The binder covers a surface formed by two helices, an adjoining loop and the edge of a strand, where nonpolar side chains lie among charged ones. This surface belongs to an N-acetyltransferase from Mycobacteriales, possibly one domain of a larger protein. The binder is a nanobody, numbered sequentially along its chain. All structures and outcomes here are computed predictions, untested by experiment.

Target: MTDISVAHAEAIRRYEIHVDDAIAGFAEYLDSDDRRIFFHTEIGEEYGGQGLGSTLIQEAVVDTIRSGKRIVPICSFVAKYLEKNPAYSEHVAEVTQEDRDLVADAAP

Starting nanobody: QVQLVESGGGLAKPGGSLRLSCVATGTILKIPYMGWYRQAPGKDRELVAEIMRGGSTNYADSVKGRFTISRDDAKNAVYLQMSDLKSEDTAVYYCNILAEVRRGGLLSLADYWGQGTRVTVSS

Structure prediction before any mutation:
Amino acid sequence: MTDISVAHAEAIRRYEIHVDDAIAGFAEYLDSDDRRIFFHTEIGEEYGGQGLGSTLIQEAVVDTIRSGKRIVPICSFVAKYLEKNPAYSEHVAEVTQEDRDLVADAAP
Amino acid sequence: QVQLVESGGGLAKPGGSLRLSCVATGTILKIPYMGWYRQAPGKDRELVAEIMRGGSTNYADSVKGRFTISRDDAKNAVYLQMSDLKSEDTAVYYCNILAEVRRGGLLSLADYWGQGTRVTVSS
Repeated sequence: MTDISVAHAEAIRRYEIHVDDAIAGFAEYLDSDDRRIFFHTEIGEEYGGQGLGSTLIQEAVVDTIRSGKRIVPICSFVAKYLEKNPAYSEHVAEVTQEDRDLVADAAP
Repeated sequence: QVQLVESGGGLAKPGGSLRLSCVATGTILKIPYMGWYRQAPGKDRELVAEIMRGGSTNYADSVKGRFTISRDDAKNAVYLQMSDLKSEDTAVYYCNILAEVRRGGLLSLADYWGQGTRVTVSS
């Protein structure tokens, strides 16, 4: 039986989707004040297809909301998910240049 | 509008079992998040267990292996099966959901809490 779960790897600032014991994908973020800035999402090639990305992002944004933070969707995967799910709109902040600068400054 | 009704609390002996139920009524589209919290006298409310619509669960360390959370989306219900009960499990247990609802023609996520159901574990 396939076990799919999302874990919050807070120390490395990402959410991970696991298929059994393997990490199938992740969503990375930076926090600034009450803003959780999602800037990169990956699903491994062998896990591509149905539903894992949407499951990952749904659980990540729900956890973000419950942590009292607003969602800043720099990552296009997160932005597209939120467009399809307008119930979340009150918890979404507009992307600002400051957000983009923070992400650029954190890049290696 | 949306109401949460908890049931299943009561008196149990150490080592015993109880099953808590919480049913959400009203016009609800989806429930991305369901959880159980508890508050013992003189303590802060704490998370006991939570379950996402996708099936992911988290448990407080103090209840792992003894409690199981589950959900039934057809009934808009969340359950907490409590086994191997201990005196430290004595508390008021609260159901919590984050639900997708329509307000004034717009979709939104709203947070709802039940009134609580008391669990007492005593010898």

The starting design serves as the current lead until a mutant surpasses it. Substitutions are always in the nanobody.

The first mutant changes Y to Q at position 33 in CDR1 and D to W at position 111 in CDR3. Y33 rests against target V62 and R66, and D111 forms a salt bridge with that arginine. The pair is predicted to be severely damaging. No reliable binding mode emerges, perhaps because R66 loses both an aromatic neighbor and a countercharge.

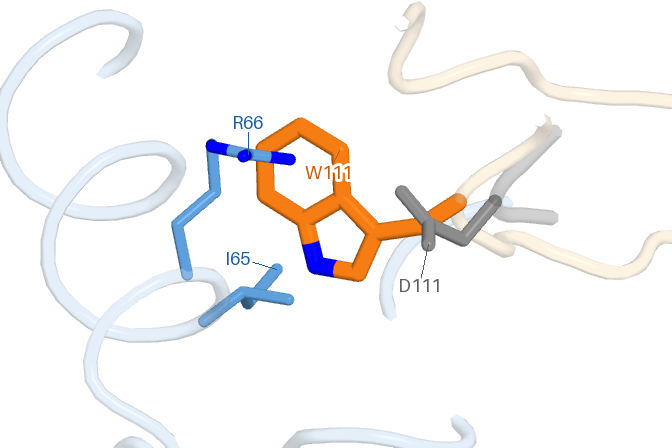
D to W at position 111, overlaid on the earlier pose near I65 and R66, with the old side chain gray, the new one orange and target residues blue. Throughout, dashed lines are the polar contacts of just the one model drawn; the text follows the consensus of the predictions, so the two can differ.

Two CDR3 substitutions follow: L to A at position 98, which grazes target V62 and I65, and E to R at position 100, which lies against target A87. Heavy damage is predicted, with the placement of the nanobody uncertain. Either the lost bulk or the reversed charge could be responsible.

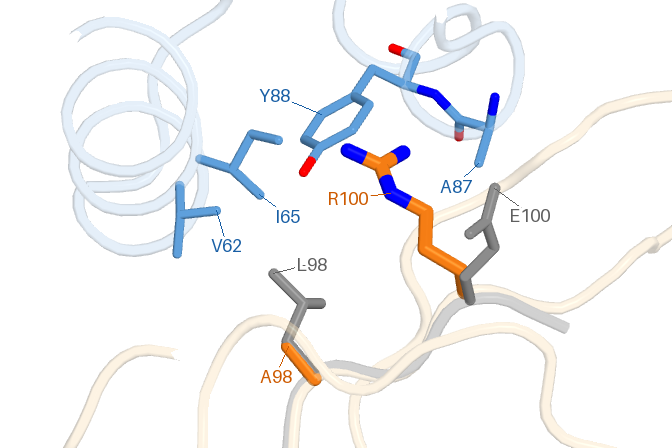
E to R at position 100 and L to A at 98, overlaid near target V62, I65, A87 and Y88.

In CDR2, S56 touches target S5 and hydrogen-bonds to E59 and the V6 backbone. S to L at position 56 comes with L to I at position 98 and L to F at position 107, which contacts target P86 and A87. This mutant is predicted to be very damaging. Its contacts cannot be trusted, but leucine lacks the hydroxyl that suits the polar strand edge.

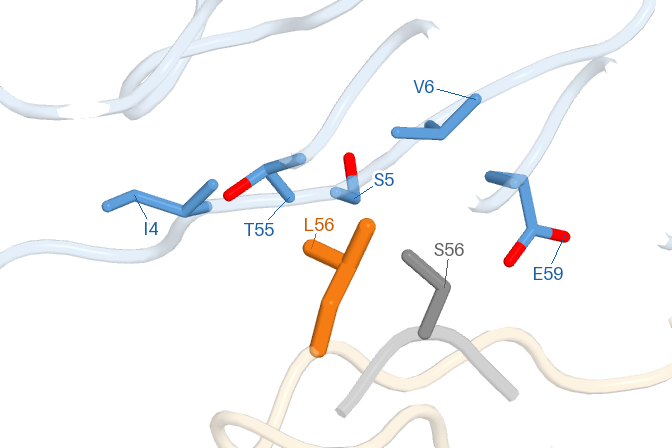
S to L at position 56, beside target S5, V6 and E59.

Y to V at position 33 is combined with S to G at position 108 and L to Y at position 109. In CDR3, S108 brushes target A87 and E90, while L109 sits against A87 and Y88 and makes a backbone-to-backbone hydrogen bond with A87. The prediction is severe damage and no dependable complex. Valine may cover R66 poorly, or tyrosine may crowd the leucine's site.

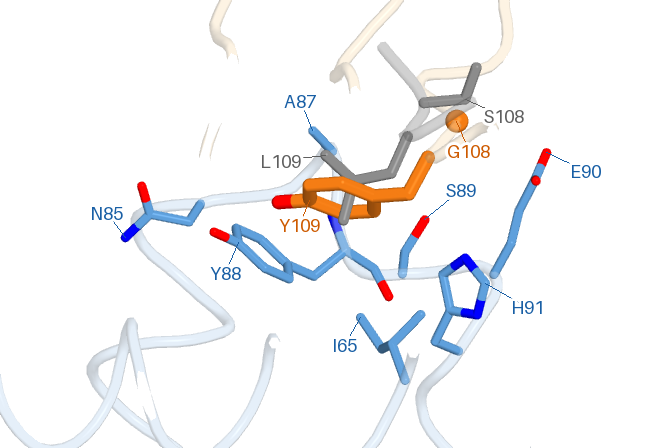
L to Y at position 109 and S to G at 108, overlaid near target A87, Y88 and E90.

Another mutant alters only that stretch beside target A87, with S to Y at position 108 and L to S at position 109. It is predicted to be highly damaging, leaving the docking unresolved. Serine retains the backbone groups but plausibly offers too little nonpolar surface to target Y88.

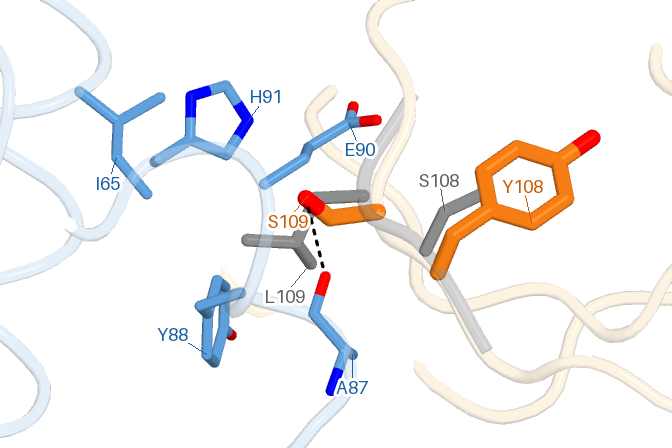
L to S at position 109 and S to Y at 108, beside target A87, Y88 and E90.

M52 in CDR2 lies across target E59 and V62. M to W at position 52 accompanies L to Y at both positions 98 and 109, the leucines near target V62 and Y88 respectively. A large loss is predicted, with no settled orientation. These bulky rings may not fit where aliphatic chains did.

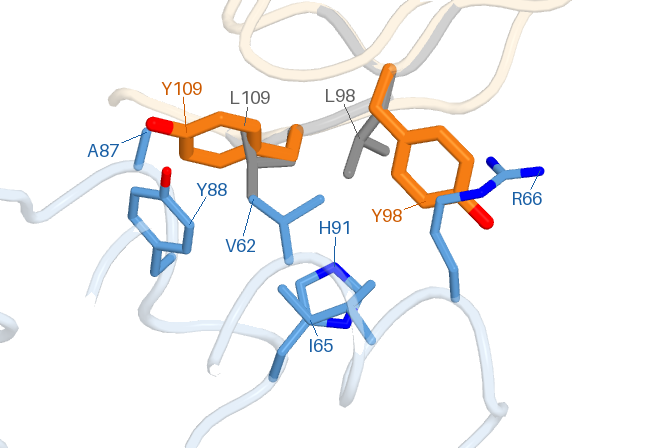
L to Y at positions 109 and 98, overlaid near target V62, I65, R66 and Y88.

S to V at position 108 and L to R at position 109 revisit the residues facing target A87. Together they are predicted to be severely damaging. The interface becomes indeterminate, possibly because a charge is costly to bury against Y88.

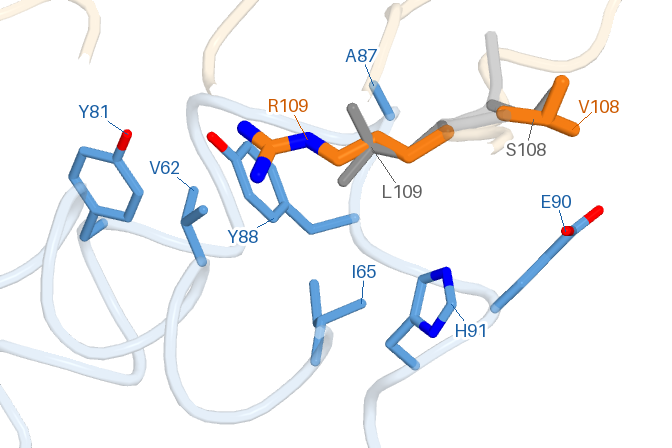
L to R at position 109 and S to V at 108, overlaid near target I65, A87, Y88 and E90.

N96 in CDR3 hydrogen-bonds to target R66. N to W at position 96 is tried with S to I at position 108 and L to N at position 109. The combination is predicted to be very damaging and yields no credible complex. Tryptophan lacks the oxygen that can accept a bond from arginine, though the other substitutions may matter as much.

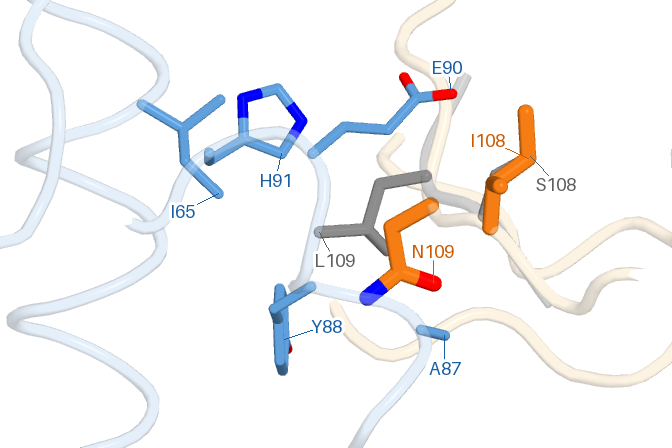
L to N at position 109 and S to I at 108, beside target A87, Y88 and E90.

Next come S to R at position 108, in light contact with target A87 and E90, and D to E at position 111, the partner of target R66. This mutant is predicted to be advantageous and becomes the current lead. R108 forms a salt bridge with target E90, while E111 preserves the one with R66. Arginine's reach and charge offer a likely explanation, although neither substitution is tested alone.

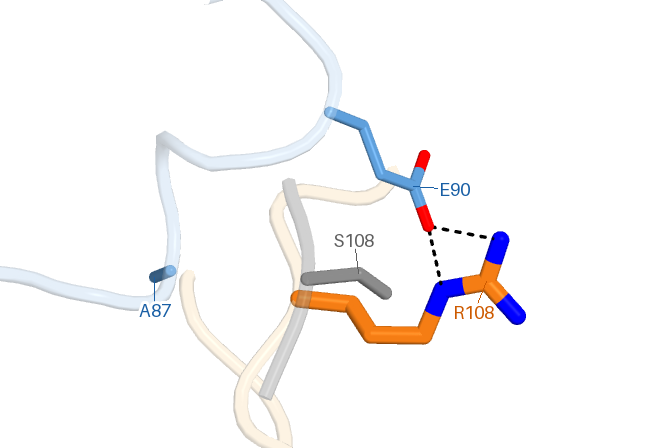
S to R at position 108, beside target A87 and E90.

On this background, M to R at position 52 replaces the contact with target E59 and V62, and R to I at position 108 replaces the partner of E90. Severe damage is predicted, with no trustworthy binding mode. Isoleucine cannot form a salt bridge, and any attraction of R52 to E59 apparently fails to compensate.

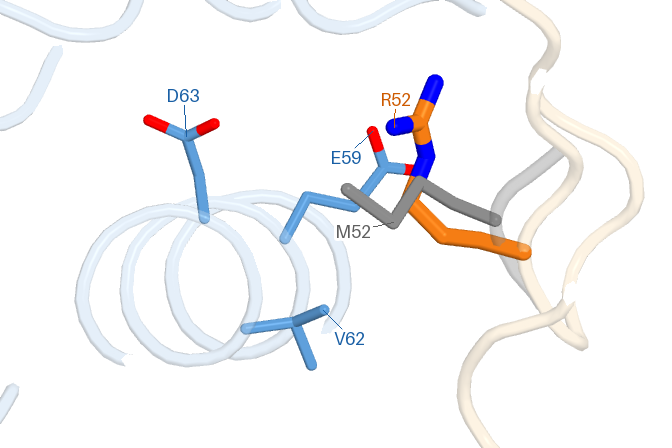
M to R at position 52, beside target E59, V62 and D63.

E to M at position 100 and L to G at position 109 both alter residues resting on target A87. They are predicted to be highly damaging, and the nanobody finds no definite placement. Glycine removes the side chain that meets Y88 and may also loosen the loop.

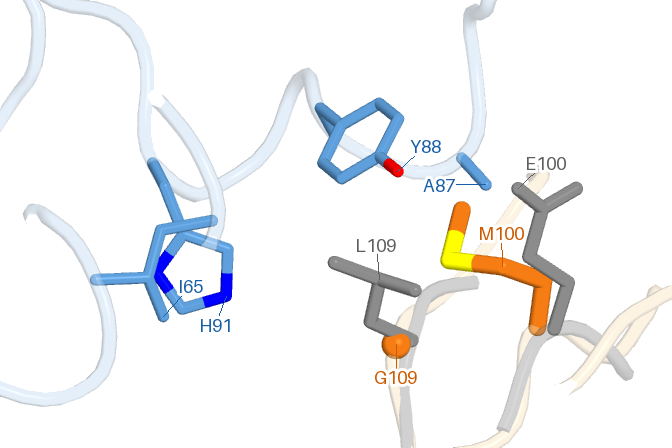
L to G at position 109 and E to M at 100, overlaid near target I65, A87 and Y88.

S to G at position 56, the hydrogen-bonding partner of target V6 and E59, is paired with A to P at position 99, which has no lasting target contact. The predicted effect is very damaging. With the complex unresolved, both the missing hydroxyl and a proline-constrained CDR3 remain possible causes.

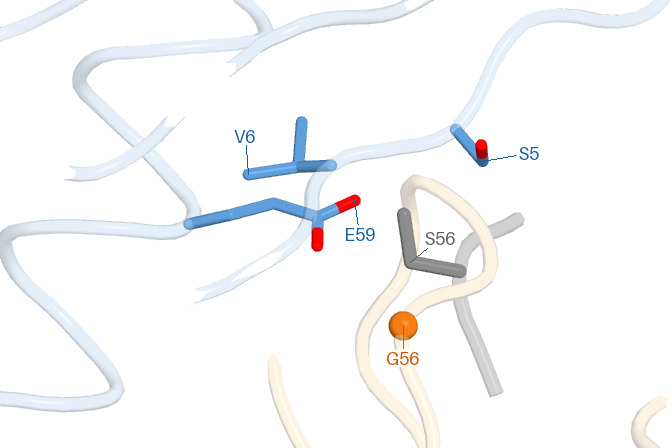
S to G at position 56, beside target S5, V6 and E59.

The same serine changes from S to M at position 56, alongside L to I at position 98, skimming target V62, and R to K at position 108, bridging to target E90. This set is predicted to be severely damaging, without a reliable structure. Lysine keeps the charge, so the lost hydroxyl is a natural suspect, though unproven.

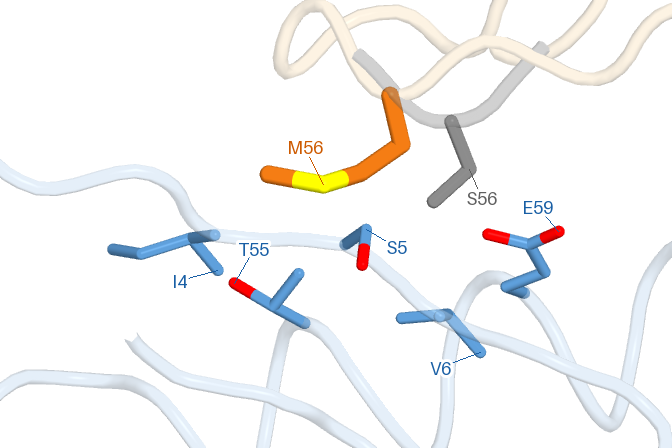
S to M at position 56, beside target S5, V6 and E59.

S to E at position 56, L to K at position 98 and L to N at position 109 alter contacts with target E59, V62 and Y88 respectively. Heavy damage is predicted, and the docking is uncertain. Glutamate may repel E59, while the other substitutions put polar groups against nonpolar surface.

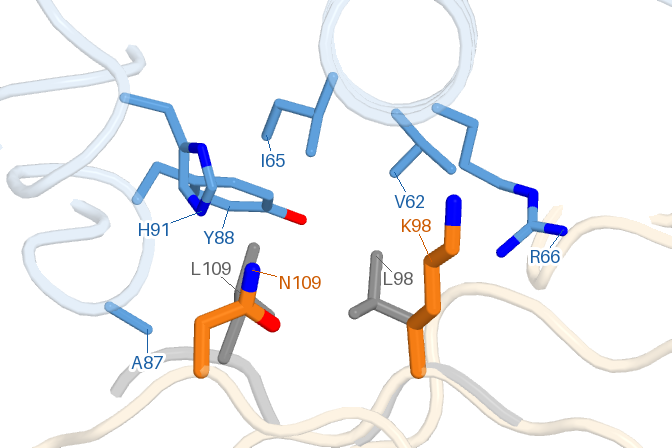
L to N at position 109 and L to K at 98, overlaid near target V62, I65, A87 and Y88.

M to K at position 52, over target E59 and V62, joins L to P at position 109, backbone-bonded to target A87. The mutant is predicted to be highly damaging, with no convincing complex. Proline has no amide hydrogen and restricts the backbone, which could disrupt that pairing.

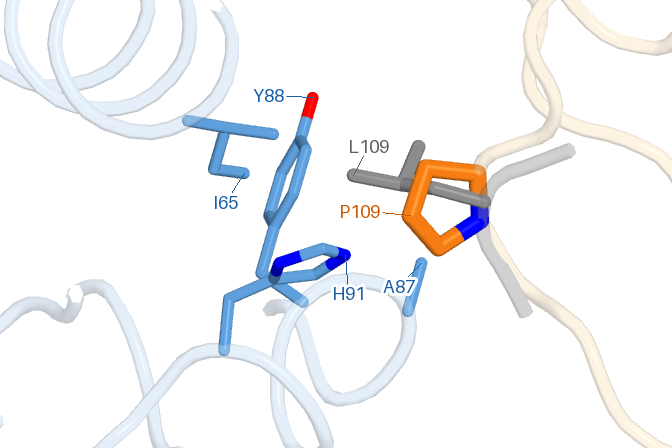
L to P at position 109, beside target I65, A87 and Y88.

S to T at position 56, bonded to target V6 and E59, comes with L to E at position 107, against target A87, and A to G at position 110, which makes no steady contact. The combination is predicted to be advantageous and is carried forward as the current lead. T56 keeps both hydrogen bonds and touches target S5, E107 lies against P86 and A87, and G110 still has no steady partner. Nanobody E100 gains contact and a hydrogen bond with target Y88, while N96 and E111 lose their bonds to R66. Threonine's retained hydroxyl and a resettled CDR3 may both contribute, but the credit cannot be divided.

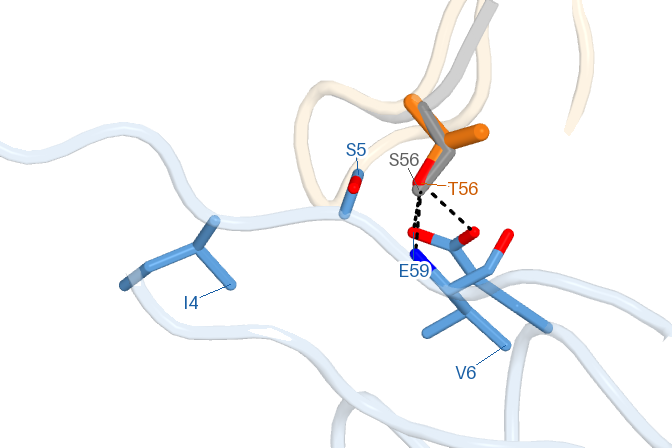
S to T at position 56, beside target S5, V6 and E59.

In this lead, E50 of CDR2 pairs with target R66, R108 pairs with target E90, and L109 contacts target I65 and Y88. The substitutions are E to D at position 50, R to Y at position 108 and L to V at position 109. They are predicted to be damaging, though not drastically. D50 keeps its salt bridge, but Y108 merely brushes A87. V109 holds the backbone bond to A87 and the Y88 contact without reaching I65. The lost charge pair and shorter side chain probably account for the decline.

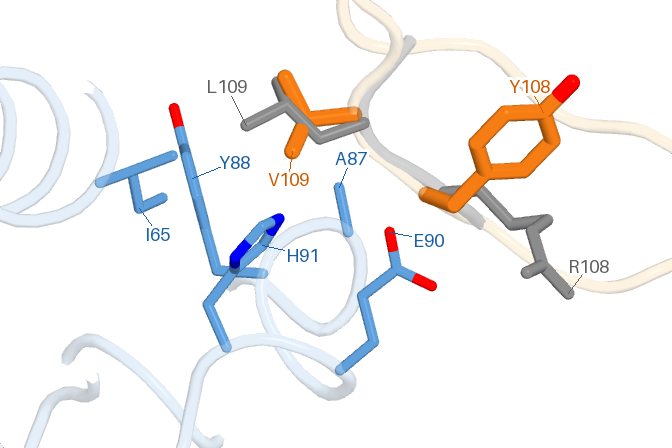
L to V at position 109 and R to Y at 108, beside target I65, A87, Y88 and E90.

M to L at position 52, R to P at position 53 and L to V at position 98 face a target helix, where M52 covers E59 and V62, R53 grazes Q58 and L98 leans on R66. Severe damage is predicted. L52 retains only E59, P53 meets Q58, E59 and V62, and V98 touches V62 and R66. The backbones of nanobody G54 and L109 gain hydrogen bonds to target E59 and H91 respectively. However, T56 loses its bonds to target V6 and E59, and E100 its bond to Y88. Proline may reshape CDR2 at a cost that the new contacts do not repay.

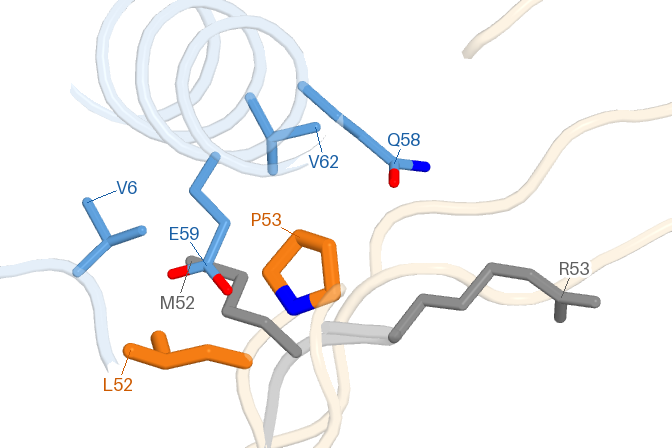
R to P at position 53 and M to L at 52, beside target V6, Q58, E59 and V62.

The best design overall carries T56, E107, R108, G110 and E111. It is predicted to be strongly advantageous relative to the start, and its interface is modelled with confidence.

Final nanobody: QVQLVESGGGLAKPGGSLRLSCVATGTILKIPYMGWYRQAPGKDRELVAEIMRGGTTNYADSVKGRFTISRDDAKNAVYLQMSDLKSEDTAVYYCNILAEVRRGGLERLGEYWGQGTRVTVSS

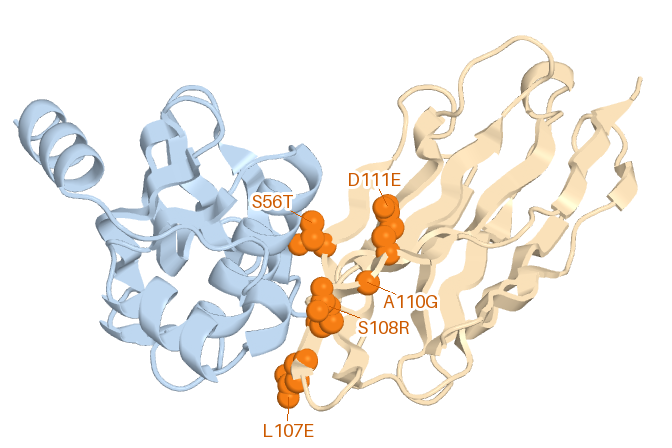
The final complex, with the target pale blue, the nanobody pale orange and side chains that differ from the start as orange spheres.

The predictions favor surrounding target R66 with aromatic, acidic and nonpolar partners: Y33, framework Y37, E50 and L98. They favor a small hydroxyl-bearing residue at position 56 for target V6 and E59, and a flexible, uncharged methionine at 52 over E59 and V62. In CDR3, they favor leucine at 109, reaching target I65 and Y88 while its backbone bonds to A87, with arginine at 108 for E90, glutamate at 100 for Y88 and glutamate at 107 against P86 and A87. Since every mutant combines substitutions, these preferences are inferences. On that evidence, avoid removing the hydroxyl at 56, making 109 smaller, polar or aromatic, placing a positive charge at 52, or introducing proline into the binding loops.